The target is a DUF222 domain-containing protein from Gordonia, possibly just one domain of it: MTGLAQRQEDLVRALVTGAPLPAGFDPTRLRAVEDALLRKRSGEVARHLPLLCAELGERRFTELFCAWARGRERGGSCADAGAFAAHLCADVAQGHA

The starting binder was a nanobody (VHH): EVQLLESGGGEVQPGGSLRLSCAASGFTVSPNFMSWYRQAPGKQREWVSTIVVGVGPVYAESVKGRFTISRDNAKNTLYLQMSSLRAEDTAVYYCAKLRILGASSPGRLKAYWGQGTLVTVKP

Computed backbone of the complex, before any changes:
Amino acid sequence: MTGLAQRQEDLVRALVTGAPLPAGFDPTRLRAVEDALLRKRSGEVARHLPLLCAELGERRFTELFCAWARGRERGGSCADAGAFAAHLCADVAQGHA
Amino acid sequence: EVQLLESGGGEVQPGGSLRLSCAASGFTVSPNFMSWYRQAPGKQREWVSTIVVGVGPVYAESVKGRFTISRDNAKNTLYLQMSSLRAEDTAVYYCAKLRILGASSPGRLKAYWGQGTLVTVKP
């Protein structure tokens, strides 16, 4: 059981920065923690995109944002809003009709 | 109903400038996600720039600092000012109005496209 404190630090680093998950961690529990953090980020970003959020609905906005933001390092909420919008626009170019 | 008409394309030398216009009808430009895309011969269409309501303009990395997107709400027109043009900017440029598919689709955006305007950068 050596390194439990180090494994916890590695876990936090992975969740905050998108670094690879430490070996031996249960992916399902880590996913739940990631989802909670992503939902908090989504709420902050939605304040910069009120028309997009209103058009998609809060639930759908959150789902799309969390899917995009997973594993990505957090920026400022306005910068994240611009990057998220750019992602959605770039996805259109790939022929998603 | 929805129509987008691009203009302003042409030939230009490297380092030159062009201003593209997109006249919109059948909808109001102001509240919508309006974008420019481009497609070079033999390549997939790629995103260039969007005006994001609430945030402002965003750009693809390949054009940042060289291209400026803007709009004139009174004329219902979207613009792309291009400068410091390079050979790799040669493409057909498309104006696009993005729409969001309904809740039954998994968060997909769809676009209404214009017919495009050709930009050729040649020495």

The site lay mostly on target helices and was largely nonpolar. The binder's framework residues Tyr37, Trp47 and Trp113 covered the target from Ala86 to Ala93, with Tyr37 hydrogen bonding to the backbone of target Cys89. Its three binding loops, CDR1 to CDR3, shared that surface and extended to target Leu51, Leu52, Glu55 and Leu56.

Every verdict on binding here came from a prediction, and the structures too were computed rather than measured. Each step altered the best design so far, called the template. Residues are numbered sequentially along each chain, not by an antibody scheme.

## Step 1: Thr50Trp and Gly107Ile

Binder Thr50, in CDR2, rested against target Cys89, while Gly107, in CDR3, grazed target Arg60 and Leu64. With both enlarged, the design was predicted to bind far worse and was dropped. No reliable pose emerged. Tryptophan may have been too bulky for the crowded space around Cys89, but neither swap was tested alone.

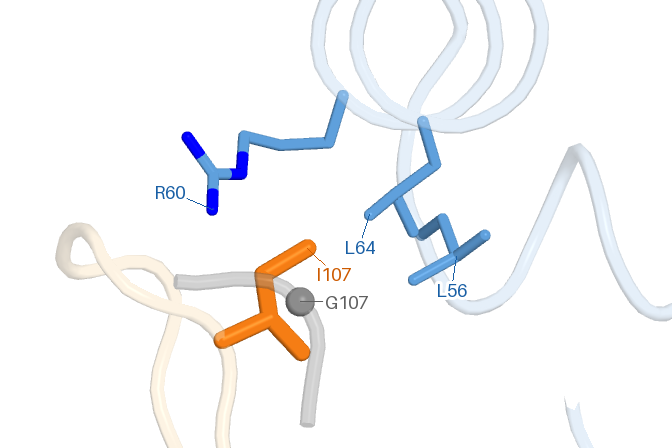
Gly107Ile near target Leu56, Arg60 and Leu64, with the old residue in gray, the new one in orange and the target's residues in blue. In every panel, a dashed line is a polar contact in that particular model; some don't hold up in repeat predictions, and the text doesn't count them.

## Step 2: Ile100Leu

In CDR3, binder Ile100 lay against target Glu55 and Leu56. Leucine left predicted binding about the same, and the template stood. It kept both contacts, as an isomer of isoleucine might, and a salt bridge appeared between binder Arg108 and target Asp91 without evident benefit.

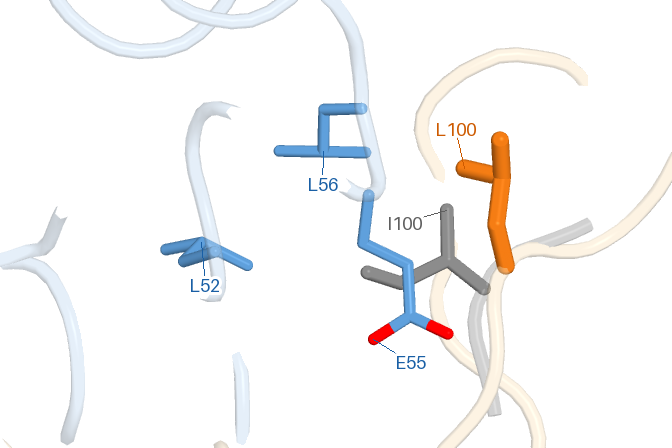
Ile100Leu beside target Leu52, Glu55 and Leu56.

## Step 3: Ile100Arg

This swap put a positive charge where isoleucine had touched target Glu55 and Leu56. The prediction hardly moved, so Ile100 stayed. Arginine formed a salt bridge with Glu55 but let go of Leu56, and the two effects may have canceled.

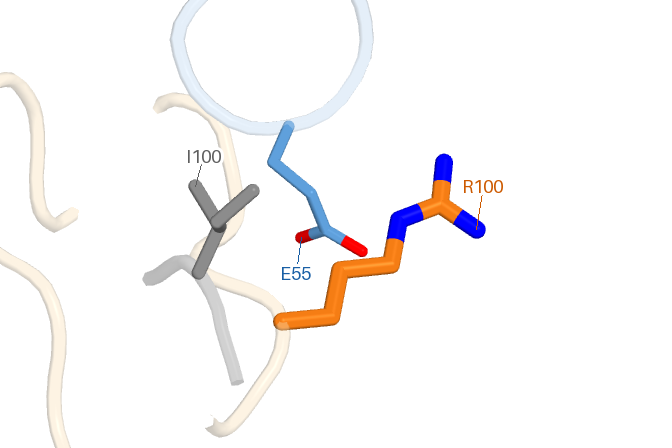
Ile100Arg beside target Glu55, with the old binder laid onto the new pose.

## Step 4: Ser35Pro

Binder Ser35, in CDR1, only brushed target Cys89. The proline variant was predicted to bind about as well and was not kept. Proline settled against Cys89, as did binder Phe33, but binder Arg108 came close to target Arg60. Repulsion between those positive charges may have offset the extra packing.

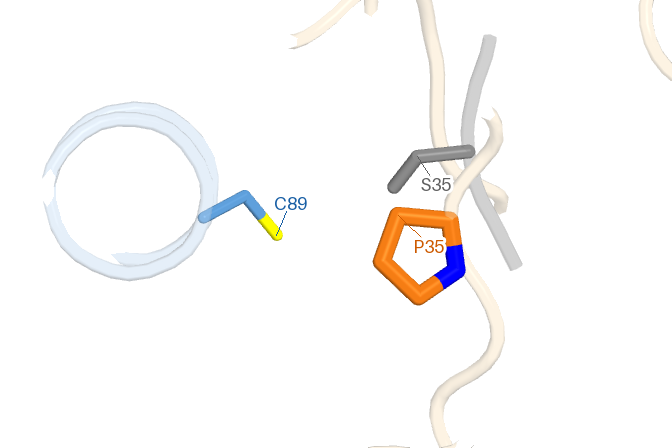
Ser35Pro next to target Cys89.

## Step 5: Val58His

In CDR2, binder Val58 sat on target Gly82. Histidine made no real difference to predicted binding, and valine remained. The ring reached both Gly82 and Ala86 on the target, while binder Phe33 and Val55 picked up target Leu49 and Cys78. However, binder Tyr37, Val52 and Val53 lost their respective contacts with target Val92, Ala85 and Leu51, suggesting that the packing had simply been redistributed.

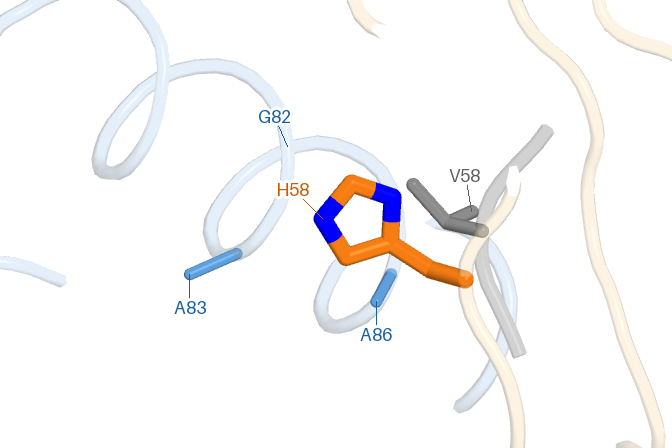
Val58His with target Gly82, Ala83 and Ala86.

## Step 6: Ser105Gly

Binder Ser105, in CDR3, had no lasting contact with the target. Removing its side chain left predicted binding essentially level and the template unchanged. Glycine found no partner either, so there was probably little at stake here.

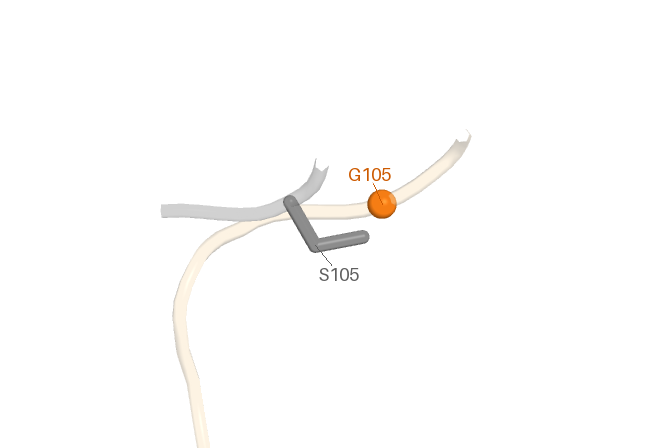
Ser105Gly, with no target residue close enough to be drawn.

## Step 7: Val55Glu and Leu98Asp

Binder Val55, in CDR2, lightly touched target His48, Leu49, Cys78, Ala81 and Gly82, and Leu98, in CDR3, pressed on target Cys89 and Val92. The doubly acidic variant was predicted to bind far worse and was discarded. It gave no dependable pose to inspect. Burying a carboxylate against mostly nonpolar surface costs it favorable interactions with water, a plausible problem at either position, though the blame could not be divided.

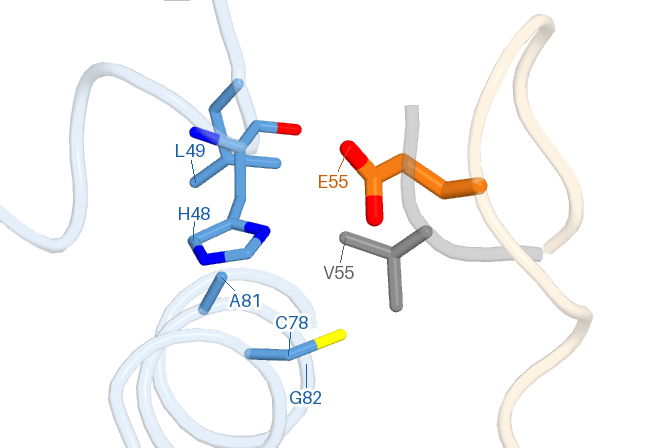
Val55Glu near target His48, Leu49, Cys78, Ala81 and Gly82, with the variant laid onto the earlier design's pose.

## Step 8: Gly107Tyr

Binder Gly107, which skimmed target Arg60 and Leu64, received an aromatic side chain. Predicted binding was about equal to the template's, so glycine stayed. Tyrosine lay against both residues, and binder Lys110 met target Ala97. The contacts did not explain why this added packing brought no gain.

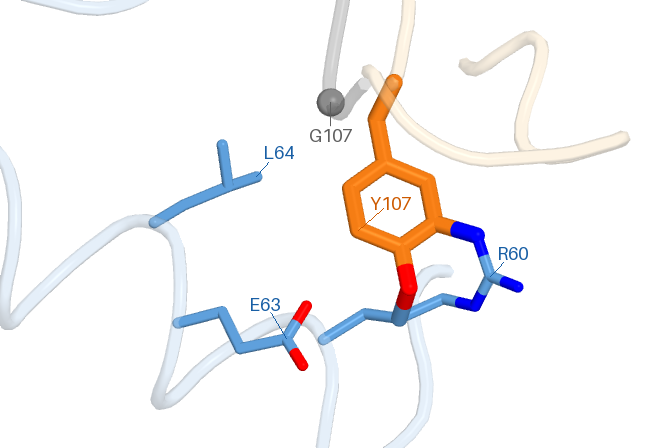
Gly107Tyr with target Arg60, Glu63 and Leu64.

## Step 9: Gly107Ala

The same glycine, near target Arg60 and Leu64, was given just a methyl group. This too was neutral in the prediction and was set aside. Alanine made only glancing contact with Arg60. Tolerance of both small and large residues here pointed toward Thr50Trp as the trouble in step 1, although isoleucine's branched shape could have posed its own problem.

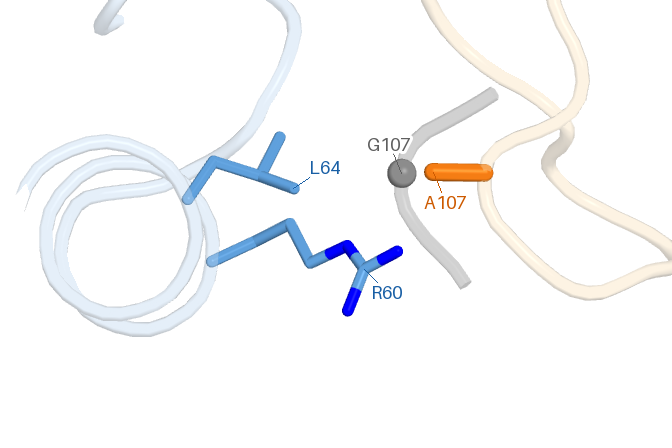
Gly107Ala near target Arg60 and Leu64.

## Step 10: Pro106Gly

Binder Pro106, in CDR3, was in faint contact with target Arg60. With glycine, the design was predicted to bind much as before, and the template held. The new residue's backbone hydrogen bonded to Arg60, but the cost of ordering a more flexible loop may have absorbed any benefit.

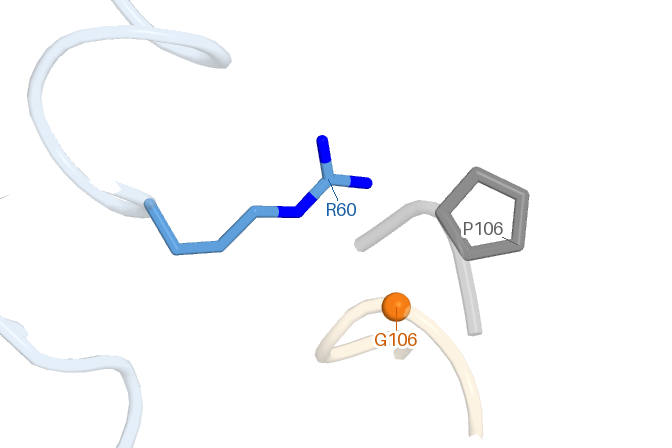
Pro106Gly beside target Arg60.

## Step 11: Ile100Met and Arg108Phe

Both swaps fell in CDR3, where Ile100 leaned on target Glu55 and Leu56, and Arg108 just reached target Ala97. Together they produced no clear change in predicted binding, and neither was kept. Methionine preserved the isoleucine's contacts, while phenylalanine met target Leu56 and Leu88. That pairing looked chemically suitable, so the contacts alone did not account for the flat result.

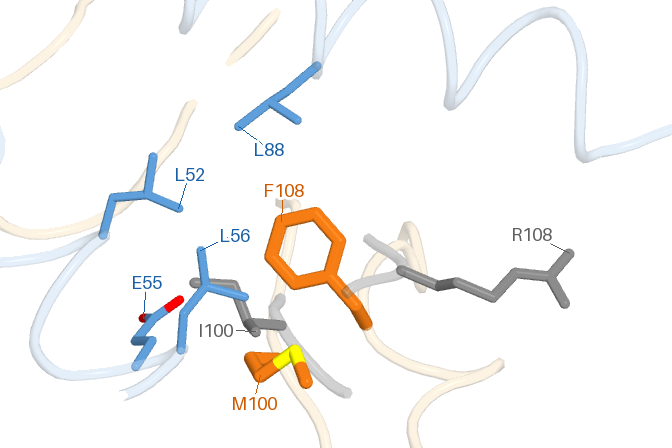
Arg108Phe and Ile100Met with target Leu52, Glu55, Leu56 and Leu88, the old binder laid onto the new pose.

## Step 12: Pro31Ser and Phe33Met

In CDR1, binder Pro31 had no consistent partner, and Phe33 rested on target Leu52. The variant was predicted to bind better and became the template, carrying both swaps forward.

Ser31 grazed target Leu51, and Met33 held on to Leu52. Elsewhere, binder Arg108 formed a salt bridge with target Asp91, while binder Tyr37 and Leu98 lost packing against target Cys89 and Val92, respectively. The same bridge had brought no gain in step 2, so the contacts offered no clear explanation. CDR1 may have settled more comfortably, but neither swap could be credited alone.

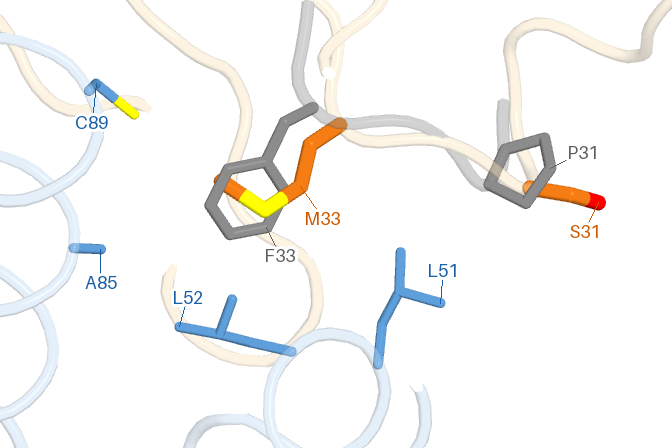
Phe33Met and Pro31Ser with target Leu51, Leu52, Ala85 and Cys89.

## Step 13: Met33Leu

The new template's Met33 lay against target Leu52. With leucine there, the design was predicted to bind worse, so methionine stayed. Leucine only skimmed target Leu51 and Leu52. Being nonpolar was apparently not enough, and the shorter, branched side chain probably lacked the reach to fit snugly.

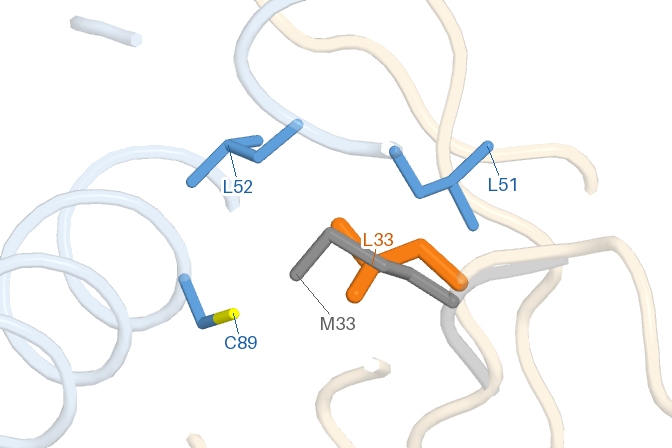
Met33Leu near target Leu51, Leu52 and Cys89.

## Step 14: Arg108Val

In this template, binder Arg108 rested against target Asp91 and formed a salt bridge with it. The valine variant was predicted to bind better and took over as the template. Valine nestled among target Leu56, Leu64 and Leu88, and binder Ile100 gained contact with target Leu51.

Covering that leucine cluster was probably worth more than a salt bridge competing with water. Phenylalanine had reached part of the cluster in step 11 without a gain, so compact shape may have mattered, although that variant differed at other positions too.

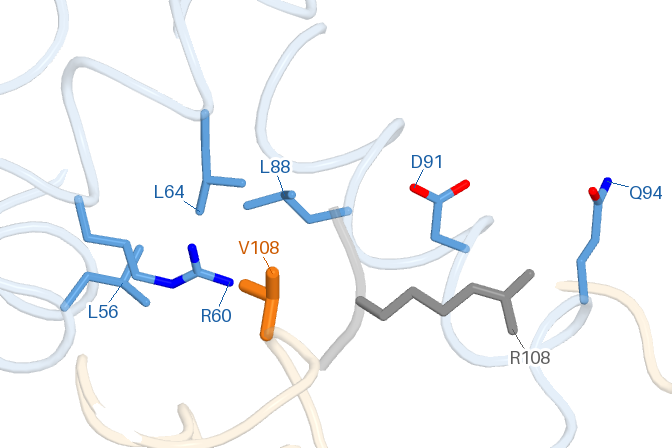
Arg108Val with target Leu56, Arg60, Leu64, Leu88, Asp91 and Gln94.

## Step 15: Thr50Ser and Leu109Val

Each swap removed one carbon. Binder Thr50 had touched target Cys89, and Leu109, in CDR3, had spanned target Leu88, Cys89 and Val92. Predicted binding was worse, and the pair was rejected. Serine scarcely reached Cys89, and valine retained only Val92. Binder Val55 gained target Leu49, while Ile100 lost target Leu51. Looser packing around Cys89 was the likely cause, with either swap or both responsible.

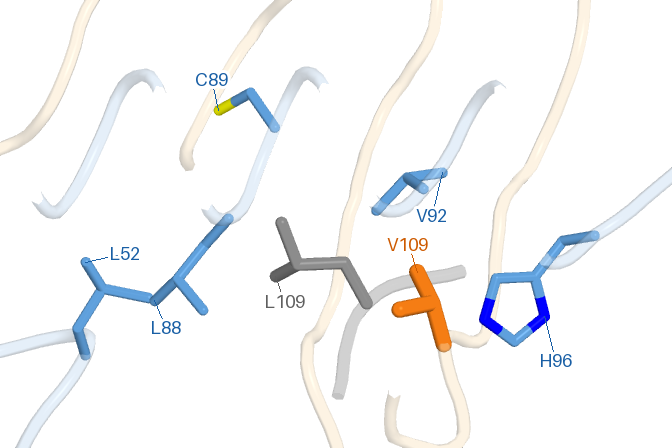
Leu109Val with target Leu52, Leu88, Cys89, Val92 and His96.

## Step 16: Lys110Ser

Binder Lys110, in CDR3, made no sustained contact with the target. Serine left the prediction about where it was, so lysine remained. The new side chain brushed target Val92, and the backbone of binder Leu101 hydrogen bonded to target Arg60. Meanwhile, binder Ile100 and Val108 slipped off target Leu51 and Leu56, respectively, in what may have been an even trade.

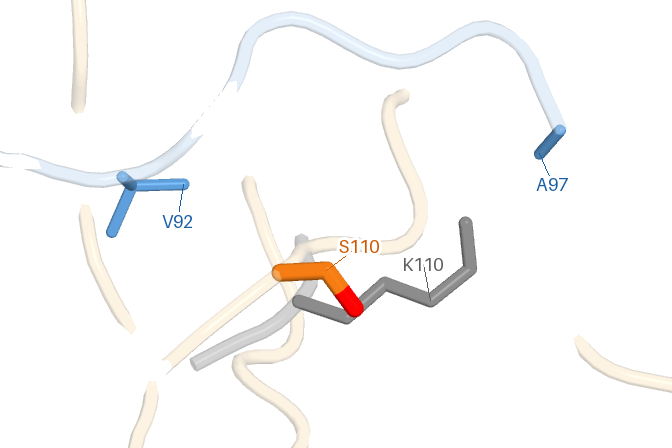
Lys110Ser near target Val92 and Ala97.

## Step 17: Met33Trp

Binder Met33, still resting on target Leu52, was exchanged for the largest aromatic residue. This design was predicted to bind better and became the template. Tryptophan kept Leu52 and added target Leu49, Ala85 and Cys89, while binder Ala103 came against target Leu56. Its broad ring system probably bridged the two sides of the site more fully than phenylalanine, methionine or leucine had.

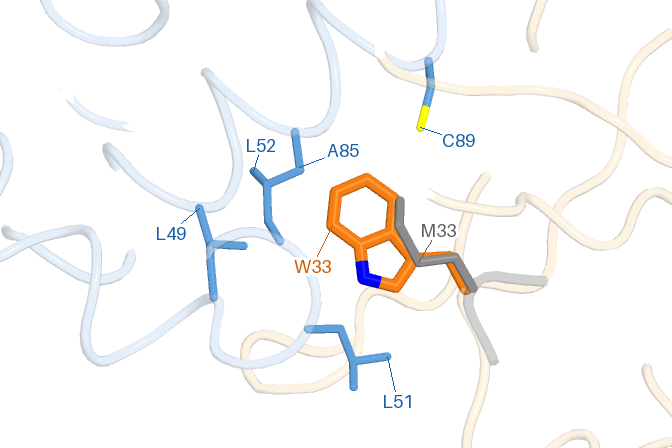
Met33Trp with target Leu49, Leu51, Leu52, Ala85 and Cys89.

## What the predictions favored

The best design came from step 17 and carried Pro31Ser, Phe33Trp (by way of methionine) and Arg108Val. It was predicted to bind far better than the start, with a confidently modelled interface.

Its sequence was: EVQLLESGGGEVQPGGSLRLSCAASGFTVSSNWMSWYRQAPGKQREWVSTIVVGVGPVYAESVKGRFTISRDNAKNTLYLQMSSLRAEDTAVYYCAKLRILGASSPGVLKAYWGQGTLVTVKP

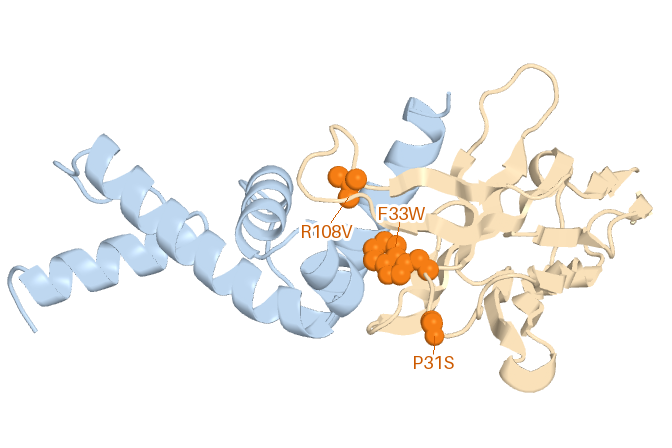
The whole final complex, with the target in pale blue, the binder in pale orange and the side chains that differ from the start as orange spheres.

The predictions favored nonpolar side chains sized to their part of the site. At binder position 33, that meant tryptophan, stretching from target Leu49 and Leu52 to Ala85 and Cys89. At position 108, it meant a compact valine among target Leu56, Leu64 and Leu88. Binder Tyr37, Trp47, Thr50, Leu98 and Leu109 surrounded target Cys89, with Tyr37 supplying a hydrogen bond to its backbone. The CDR2 valines, Ile100 and Trp113 extended the binder's nonpolar cover.

Binder positions 35, 58, 100, 105 to 107 and 110 tolerated the single swaps tried, and an added salt bridge or hydrogen bond did not reliably improve predicted binding. The clearest single swap to avoid was leucine at 33. With the caution that they were tested in pairs, the predictions also argued against great bulk at 50, trimming 50 and 109, and placing acidic residues at 55 and 98 against this largely nonpolar surface.